Mutating a nanobody against a DUF192 domain-containing protein

The target is a DUF192 domain-containing protein from Taylorella equigenitalis.

Target sequence: MTHKLIKKFSLFLLFVGLISPVYADPAQKTLIINDSKLSVEIADTPSSQQLGLMHRETLDPNHGMLFVFEEPQKLCFWMKNTLIPLSIAYIDQNFKIIDILDMQPLDETPICAKQDAQYALEVNQGWFKLNNIKIGDLIGISK

Starting nanobody, numbered sequentially rather than by an antibody scheme: DVQLQASGGGSVQAGGSLRLSCVASQNLSDDMILGWYRQVPGSQRERVALIHGDATLYAGSVEGRFTISRDNAKNSIYLQMNNLKPEDSAVYYCRAKDNKIYWGQGTQVTVSS

Folding the sequences together gives this model.
């Protein structure tokens, strides 16, 4: 005599709706620098700062990346795995540009700020010169 | 072409306040950089404040005392000037910029000791 245990299956219609991931563009902020504007991606985590603009094949002409650190410190950047010619502005805690340098694709030589900086701004090489942006210029950012 | 009309200048004692207004003849594009500049005789026009979207930029000498704002419904740009100092005395100009630059006529601000 075999007792078959009949399991009652309650049919719960789990509507596993197809949740299509909504791919939003990376959050961007607007900068005003001198008399020019720029749209930037924000790199404010260790992983985003380490990645930077690596592997990018293009960068739109008025786009860049703003690196945000918690404290003023000696900042050094390189172009490892970075395919686009870039320029970097180092920016102090008062949002003043303190150094501007050009960086060449794939060059792993560190390019360091001459003074402590709290931010770094990477743009297409030549963008600062084209827009007449100089050391001493202030940066405005959306809150 | 966009025409800009600035107003609200005047004379005030040091520590006082003024509000400058600038009305545009056409809708100001969200893509424009809007701003206020000032000039004292014998000097170049200097930037006071800029606004684009939520971003603002102030000259160091006015930071914390001046506030730029915009009202798109009124096609207007404002400059609230608080704690005015004699060195703020100048002709103030509003400006709008896209691929062209549009200037308003000036409005005189005079701050006496």

All the structures and binding outcomes described here are computed, and none is an experimental measurement.

Trial 1 mutates the nanobody's isoleucine 33 to valine, in CDR1, and the variant underperforms the starting sequence in silico. Ile33 rests against the target's Ser36 and Lys37, whereas the valine variant yields no reliable model of the complex. Valine is only one carbon smaller, and with no dependable structure the contacts cannot explain the loss. The starting design remains the parent sequence.

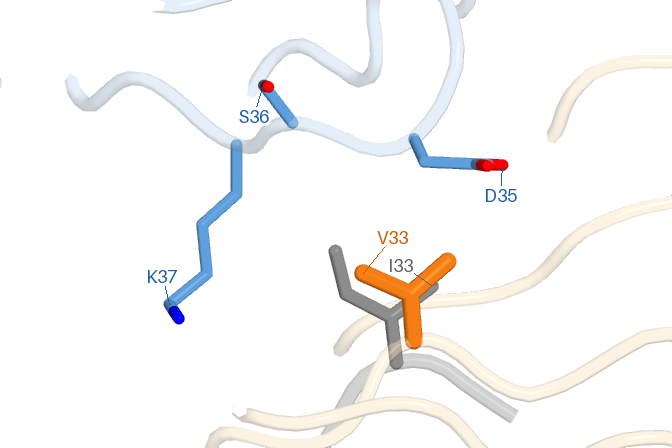
Isoleucine 33 to valine near target Asp35, Ser36 and Lys37, with the old side chain gray, the new one orange and target residues blue. Dashes in these pictures mark polar contacts in a single prediction; the discussion ignores those that don't recur across predictions.

Trial 2 changes aspartate 30 to serine, also in CDR1, and performs about level with the parent sequence in silico. Neither side chain makes lasting contact with the target, so the negative charge here seems dispensable. The mutation is not kept.

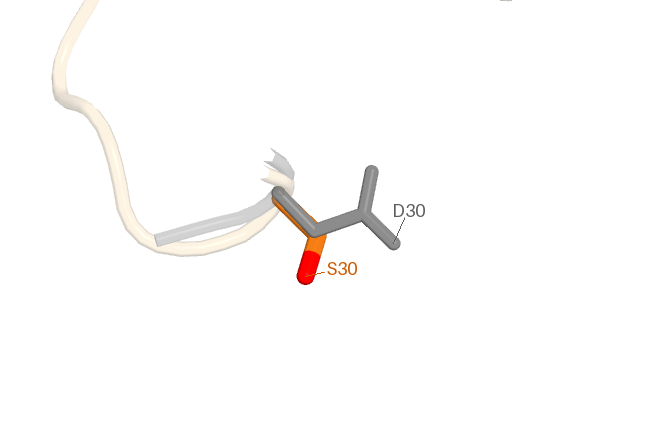
Aspartate 30 to serine, with no target residue close enough to draw.

In trial 3, aspartate 31 to glutamate is combined with isoleucine 33 to valine, and this CDR1 pair underperforms in silico. Asp31 holds the target's Lys37 through a salt bridge and a backbone hydrogen bond, while Ile33 lies against the same lysine and Ser36. The variant cannot be placed on the target with confidence. Since the valine alone already sets this parent sequence back, the glutamate need not be responsible. Both are dropped.

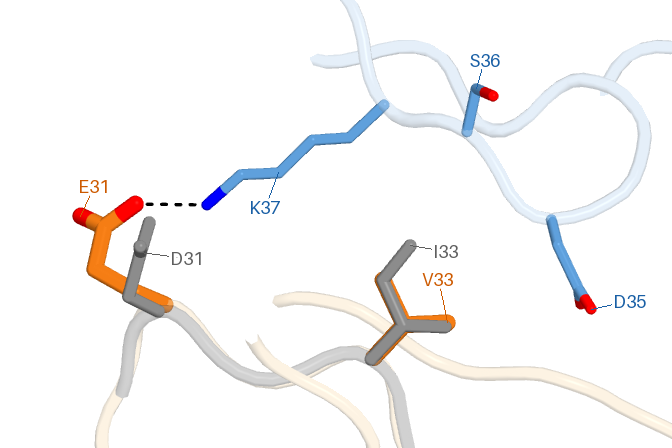
Aspartate 31 to glutamate and isoleucine 33 to valine, beside target Asp35, Ser36 and Lys37.

Trial 4 takes leucine 57 to glutamine, in CDR2, and underperforms the parent sequence by a wide margin in silico. Leu57 sits on a largely nonpolar patch formed by the target's Ile32, Leu138, Ile139 and Gly140. With glutamine, no trustworthy complex emerges. A polar amide is probably a poor substitute for hydrocarbon on such a surface, and the leucine stays.

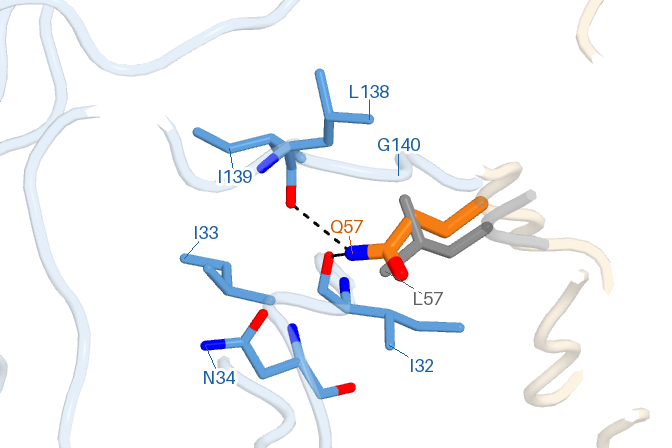
Leucine 57 to glutamine, with target residues including Ile32, Leu138, Ile139 and Gly140.

Leucine 57 to methionine, in trial 5, heavily underperforms in silico. Leucine's packing around the target's Ile32 and Leu138 again gives way to an uncertain placement. Methionine is hydrophobic, but longer, unbranched and more flexible, which suggests that the patch selects for shape as well as nonpolar character. The parent sequence is unchanged.

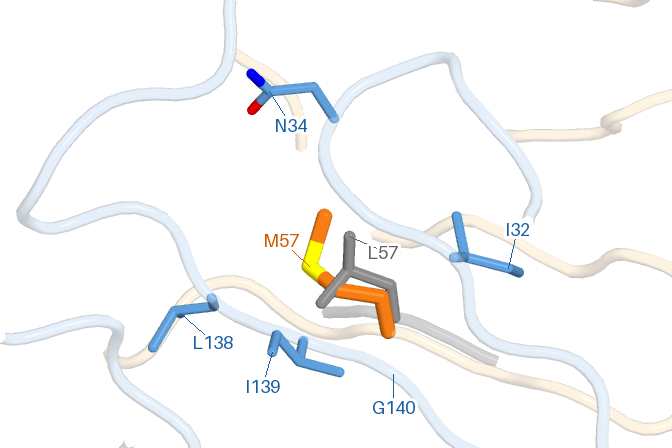
Leucine 57 to methionine, near target Ile32, Leu138, Ile139 and Gly140.

Trial 6 brings together glycine 53 to aspartate in CDR2 and asparagine 99 to aspartate in CDR3. The variant outperforms the parent sequence in silico. Gly53 has no persistent contact, while Asp53 just grazes the target's Thr30, and the neighboring nanobody residue Asp54 gains a hydrogen bond to the backbone of the target's Lys143. Position 99 has no lasting contact before or after. Replacing a flexible glycine may help settle CDR2, but the two mutations are not tested apart, so neither can take the credit. Both enter the parent sequence.

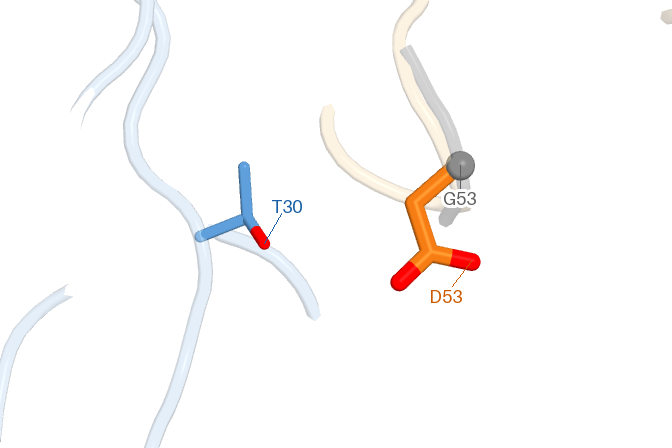
Glycine 53 to aspartate, beside target Thr30.

Trial 7 pairs aspartate 54 to lysine in CDR2 with arginine 95 to threonine in CDR3, and the result underperforms in silico. Asp54 lies against the target's Ser142 and Lys143 and hydrogen bonds to the latter's backbone; Lys54 only brushes them, and brings a positive charge near a lysine. Thr95 loses the arginine's salt bridge to the target's Asp35. The nanobody's framework picks up that aspartate, with a hydrogen bond from Tyr37 and a salt bridge from Arg47, but apparently does not make up the difference. Either mutation could be costly, and neither is retained.

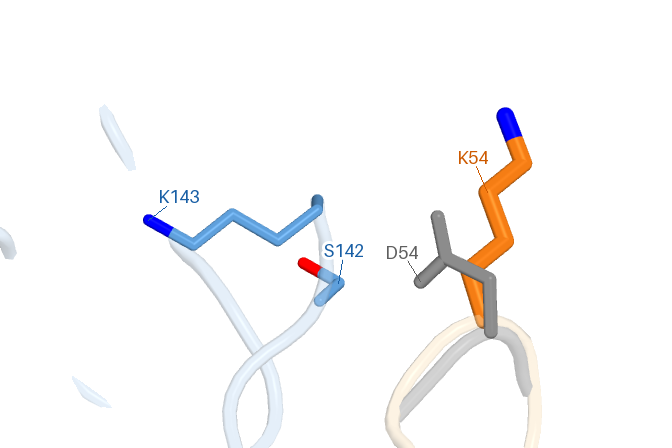
Aspartate 54 to lysine, beside target Ser142 and Lys143.

With alanine 55 to arginine in CDR2, trial 8 greatly underperforms the parent sequence in silico. Ala55 tucks its methyl group among the target's Thr30, Ile32, Ile141 and Ser142, and the arginine variant finds no convincing binding arrangement. A long, charged side chain is probably too much for this close, partly hydrophobic site. Alanine is kept.

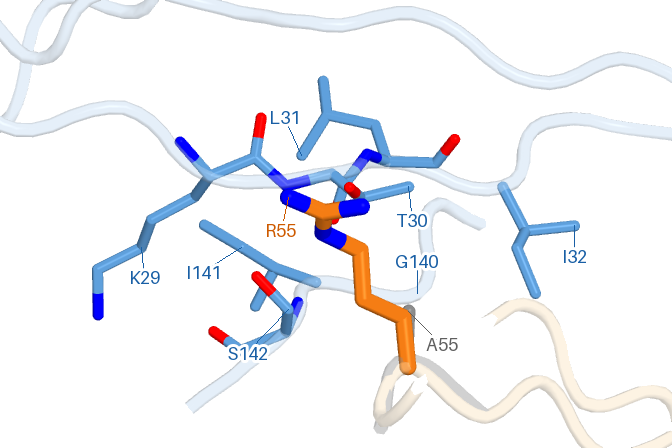
Alanine 55 to arginine, with the variant overlaid on the earlier design's pose near target Thr30, Ile32, Ile141 and Ser142.

Trial 9 changes leucine 57 to asparagine and underperforms in silico. Asn57 still touches the target's Ile32 and forms hydrogen bonds to the backbones of Ile32 and Leu138, but it gives up leucine's packing on Leu138, Ile139 and Gly140. Asparagine branches at the same point as leucine, which may let it fit, yet its polar bonds seem not to repay the lost hydrophobic contact. The mutation is set aside.

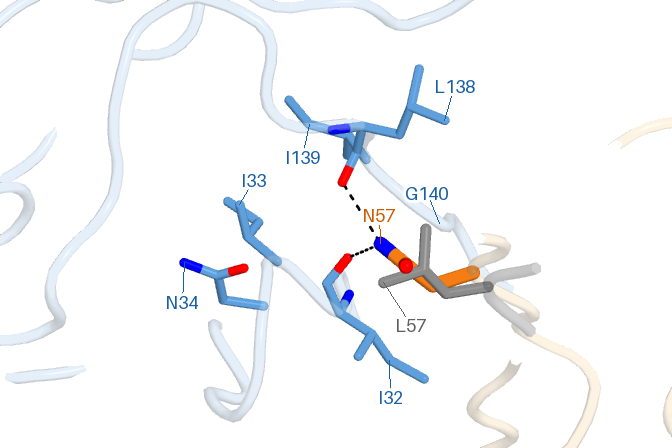
Leucine 57 to asparagine, with target residues including Ile32, Leu138, Ile139 and Gly140.

For trial 10 the mutation is leucine 57 to tyrosine, which underperforms severely in silico. In place of leucine's fit against the target's Ile32 and residues 138 to 140, there is no well-defined complex. The rigid ring is plausibly too bulky, again pointing to a need for the right shape. Leu57 remains.

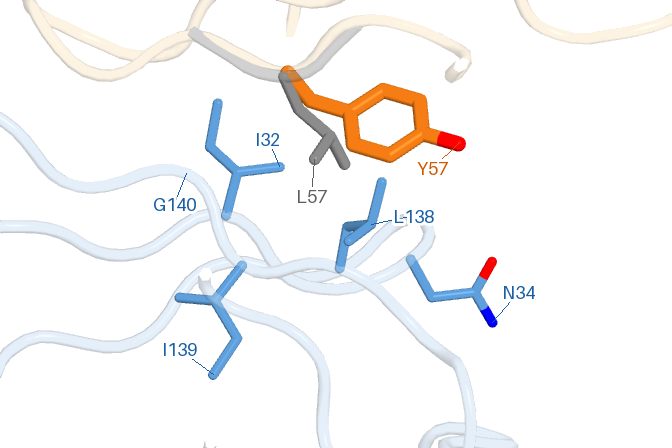
Leucine 57 to tyrosine, with the variant overlaid on the earlier design's pose near target Ile32, Leu138, Ile139 and Gly140.

Trial 11 mutates histidine 52 to valine, in CDR2, and outperforms the parent sequence by a large margin in silico. Both side chains rest on the target's Ile32 and Lys37, and elsewhere the nanobody's Lys97 picks up a salt bridge to the target's Asp35. So small a change in contacts does not fully explain the gain. A compact hydrocarbon may suit the isoleucine and the lysine's aliphatic stem better than a polar ring does. Val52 joins Asp53 and Asp99 in the parent sequence.

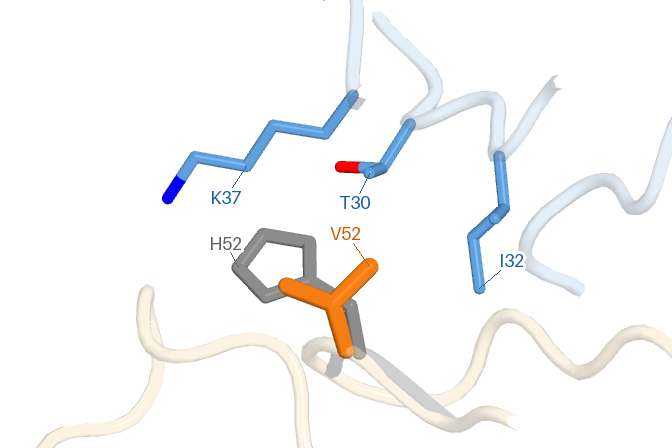
Histidine 52 to valine, near target Thr30, Ile32 and Lys37.

Trial 12 introduces alanine 55 to isoleucine along with leucine 57 to isoleucine. In silico, the pair strongly underperforms the parent sequence. Ala55 and Leu57 share the target's Ile32, with the alanine also meeting Thr30, Ile141 and Ser142 and the leucine meeting Leu138 and Ile139. The modelled complex becomes unreliable despite the added hydrocarbon. Extra bulk at 55 or the shifted branch at 57 could be responsible, and both mutations are discarded.

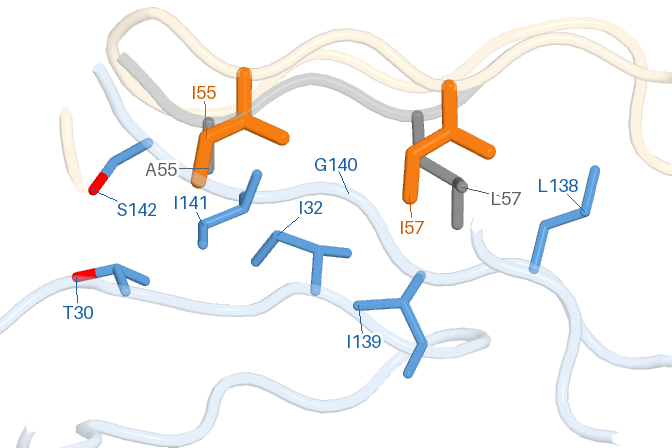
Alanine 55 to isoleucine and leucine 57 to isoleucine, near target Thr30, Ile32 and residues 138 to 142.

Trial 13 returns to isoleucine 33 to valine, which outperforms the current parent sequence in silico. Ile33 here touches only the target's Ser36, while Val33 settles against Asp35 and Lys37. The nanobody's Leu50 also reaches the target's Asp35, and Asp53 now packs and hydrogen bonds with Thr30, although Asp31 loses its backbone hydrogen bond to Lys37. This mutation was a setback in trial 1, so its effect evidently depends on the rest of the sequence. Perhaps the remodelled CDR2 lets the smaller side chain seat more closely. Val33 is carried forward.

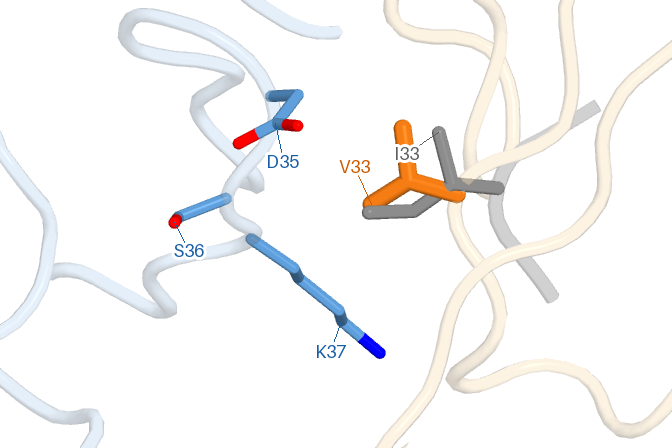
Isoleucine 33 to valine, beside target Asp35, Ser36 and Lys37.

Serine 29 to aspartate, the CDR1 mutation in trial 14, roughly matches the parent sequence in silico. Neither residue engages the target consistently, so the added charge has no evident partner. Serine stays.

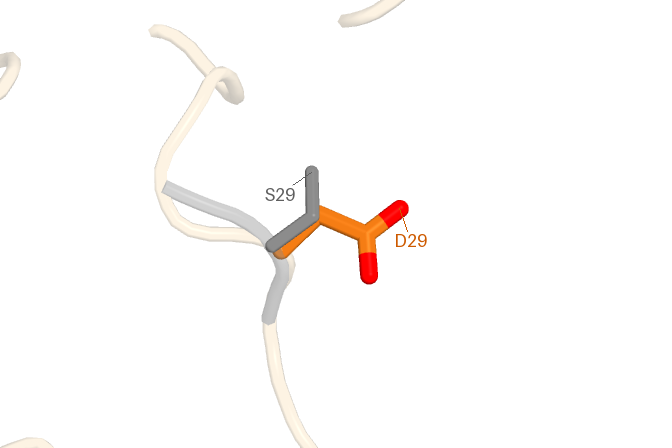
Serine 29 to aspartate, with no target residue close enough to draw.

Trial 15 combines valine 33 to glycine with aspartate 53 to glutamate and substantially underperforms in silico. Glu53 preserves what Asp53 does, packing and hydrogen bonding with the target's Thr30 and forming a salt bridge with Lys37. Gly33, with no side chain, loses valine's contact with Asp35 and Lys37, and the nanobody's Arg95 and Lys97 no longer pack against Asp35. The contacts point toward the glycine, though this pair cannot isolate it. Neither mutation is adopted.

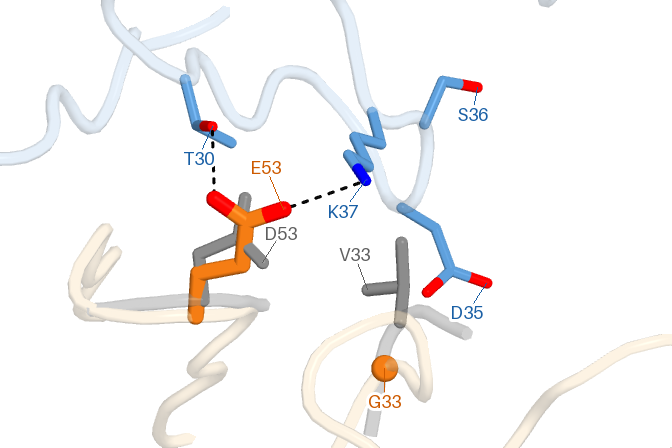
Valine 33 to glycine and aspartate 53 to glutamate, near target Thr30, Asp35, Ser36 and Lys37.

In trial 16, aspartate 31 to glutamate performs on a par with the parent sequence in silico. Either acid forms the salt bridge to the target's Lys37, presumably because the flexible lysine can accommodate the extra length. Asp31 is retained.

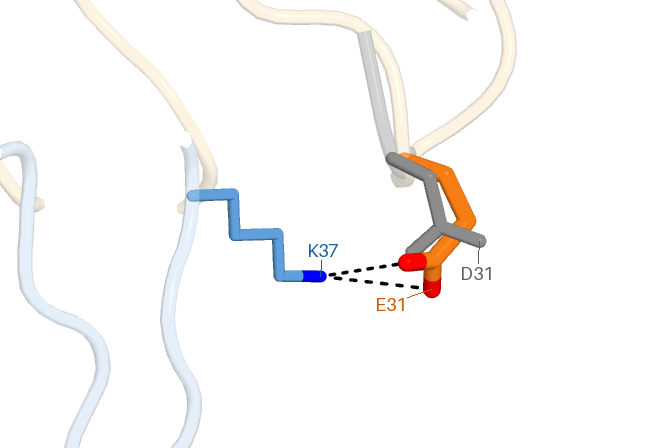
Aspartate 31 to glutamate, beside target Lys37.

Trial 17 changes isoleucine 101 to valine, in CDR3, and makes little difference in silico. Neither side chain has a stable target contact. The nanobody's Arg95 loses its packing against the target's Asp35, without apparent cost, and the parent sequence stands.

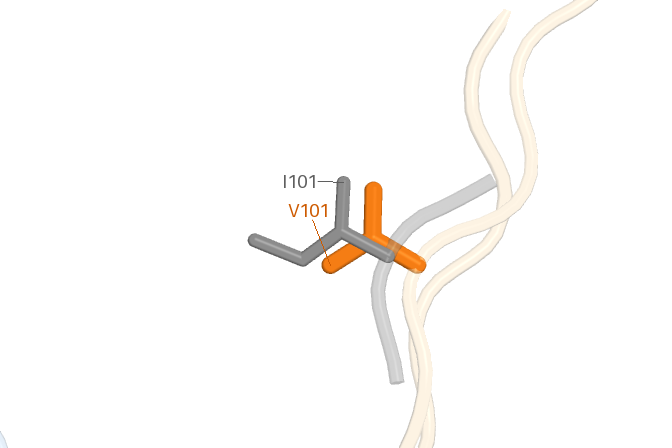
Isoleucine 101 to valine, with no target residue close enough to draw.

Trial 18 makes aspartate 54 to glycine together with arginine 95 to leucine, and the variant falls far short, underperforming the parent sequence in silico. Asp54 rests on the target's Ser142, whereas Gly54 only skims Ser142 and Lys143. Leu95 loses both the arginine's packing and its salt bridge with Asp35, and the nanobody's Arg47 loses a hydrogen bond to the backbone of the target's Asn34. A looser CDR2 and the missing charge partner could each contribute. Both mutations are rejected.

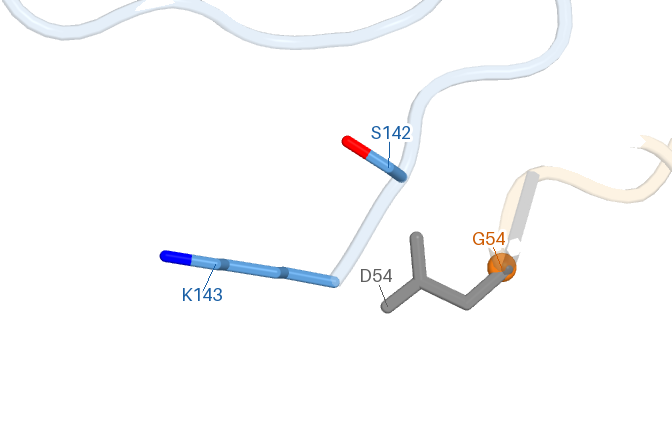
Aspartate 54 to glycine, beside target Ser142 and Lys143.

The best design overall is the one from trial 13, carrying isoleucine 33 to valine, histidine 52 to valine, glycine 53 to aspartate and asparagine 99 to aspartate. It far outperforms the starting nanobody in silico, and its interface is predicted with confidence.

Final sequence: DVQLQASGGGSVQAGGSLRLSCVASQNLSDDMVLGWYRQVPGSQRERVALIVDDATLYAGSVEGRFTISRDNAKNSIYLQMNNLKPEDSAVYYCRAKDDKIYWGQGTQVTVSS

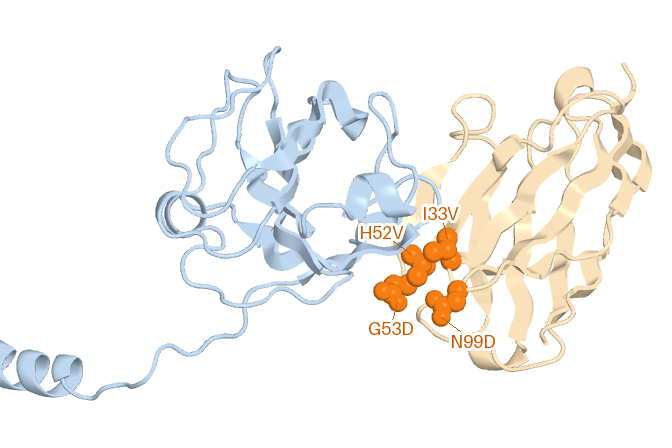
The whole final complex, with the target pale blue, the nanobody pale orange and side chains that differ from the start as orange spheres.

The predictions favor a binder that covers the target's Ile32 and the nearby residues 138 to 142 with closely fitting aliphatic side chains. In this nanobody that means valine at 52, alanine at 55 and leucine at 57, supported by Leu50. Position 33 needs a nonpolar side chain against the target's Asp35 and Lys37, with valine preferred once the other retained mutations are present.

Around that core, the models favor complementary charges. The nanobody's Asp31 and Asp53 pair with the target's Lys37, and glutamate serves equally at 31. Arg95 and Lys97 pair with the target's Asp35, while Arg47 hydrogen bonds to Asn34. Arg47, Leu50 and Lys97 are never mutated, so their importance is inferred from contacts alone.

The predictions argue against bulk at 55, any of the tested replacements for Leu57, and probably glycine at 33. They also disfavor replacing Asp54 and Arg95 together, though their separate contributions are unresolved. The substitutions tried at 29, 30 and 101, which make no lasting contact with the target, leave predicted binding about where it was.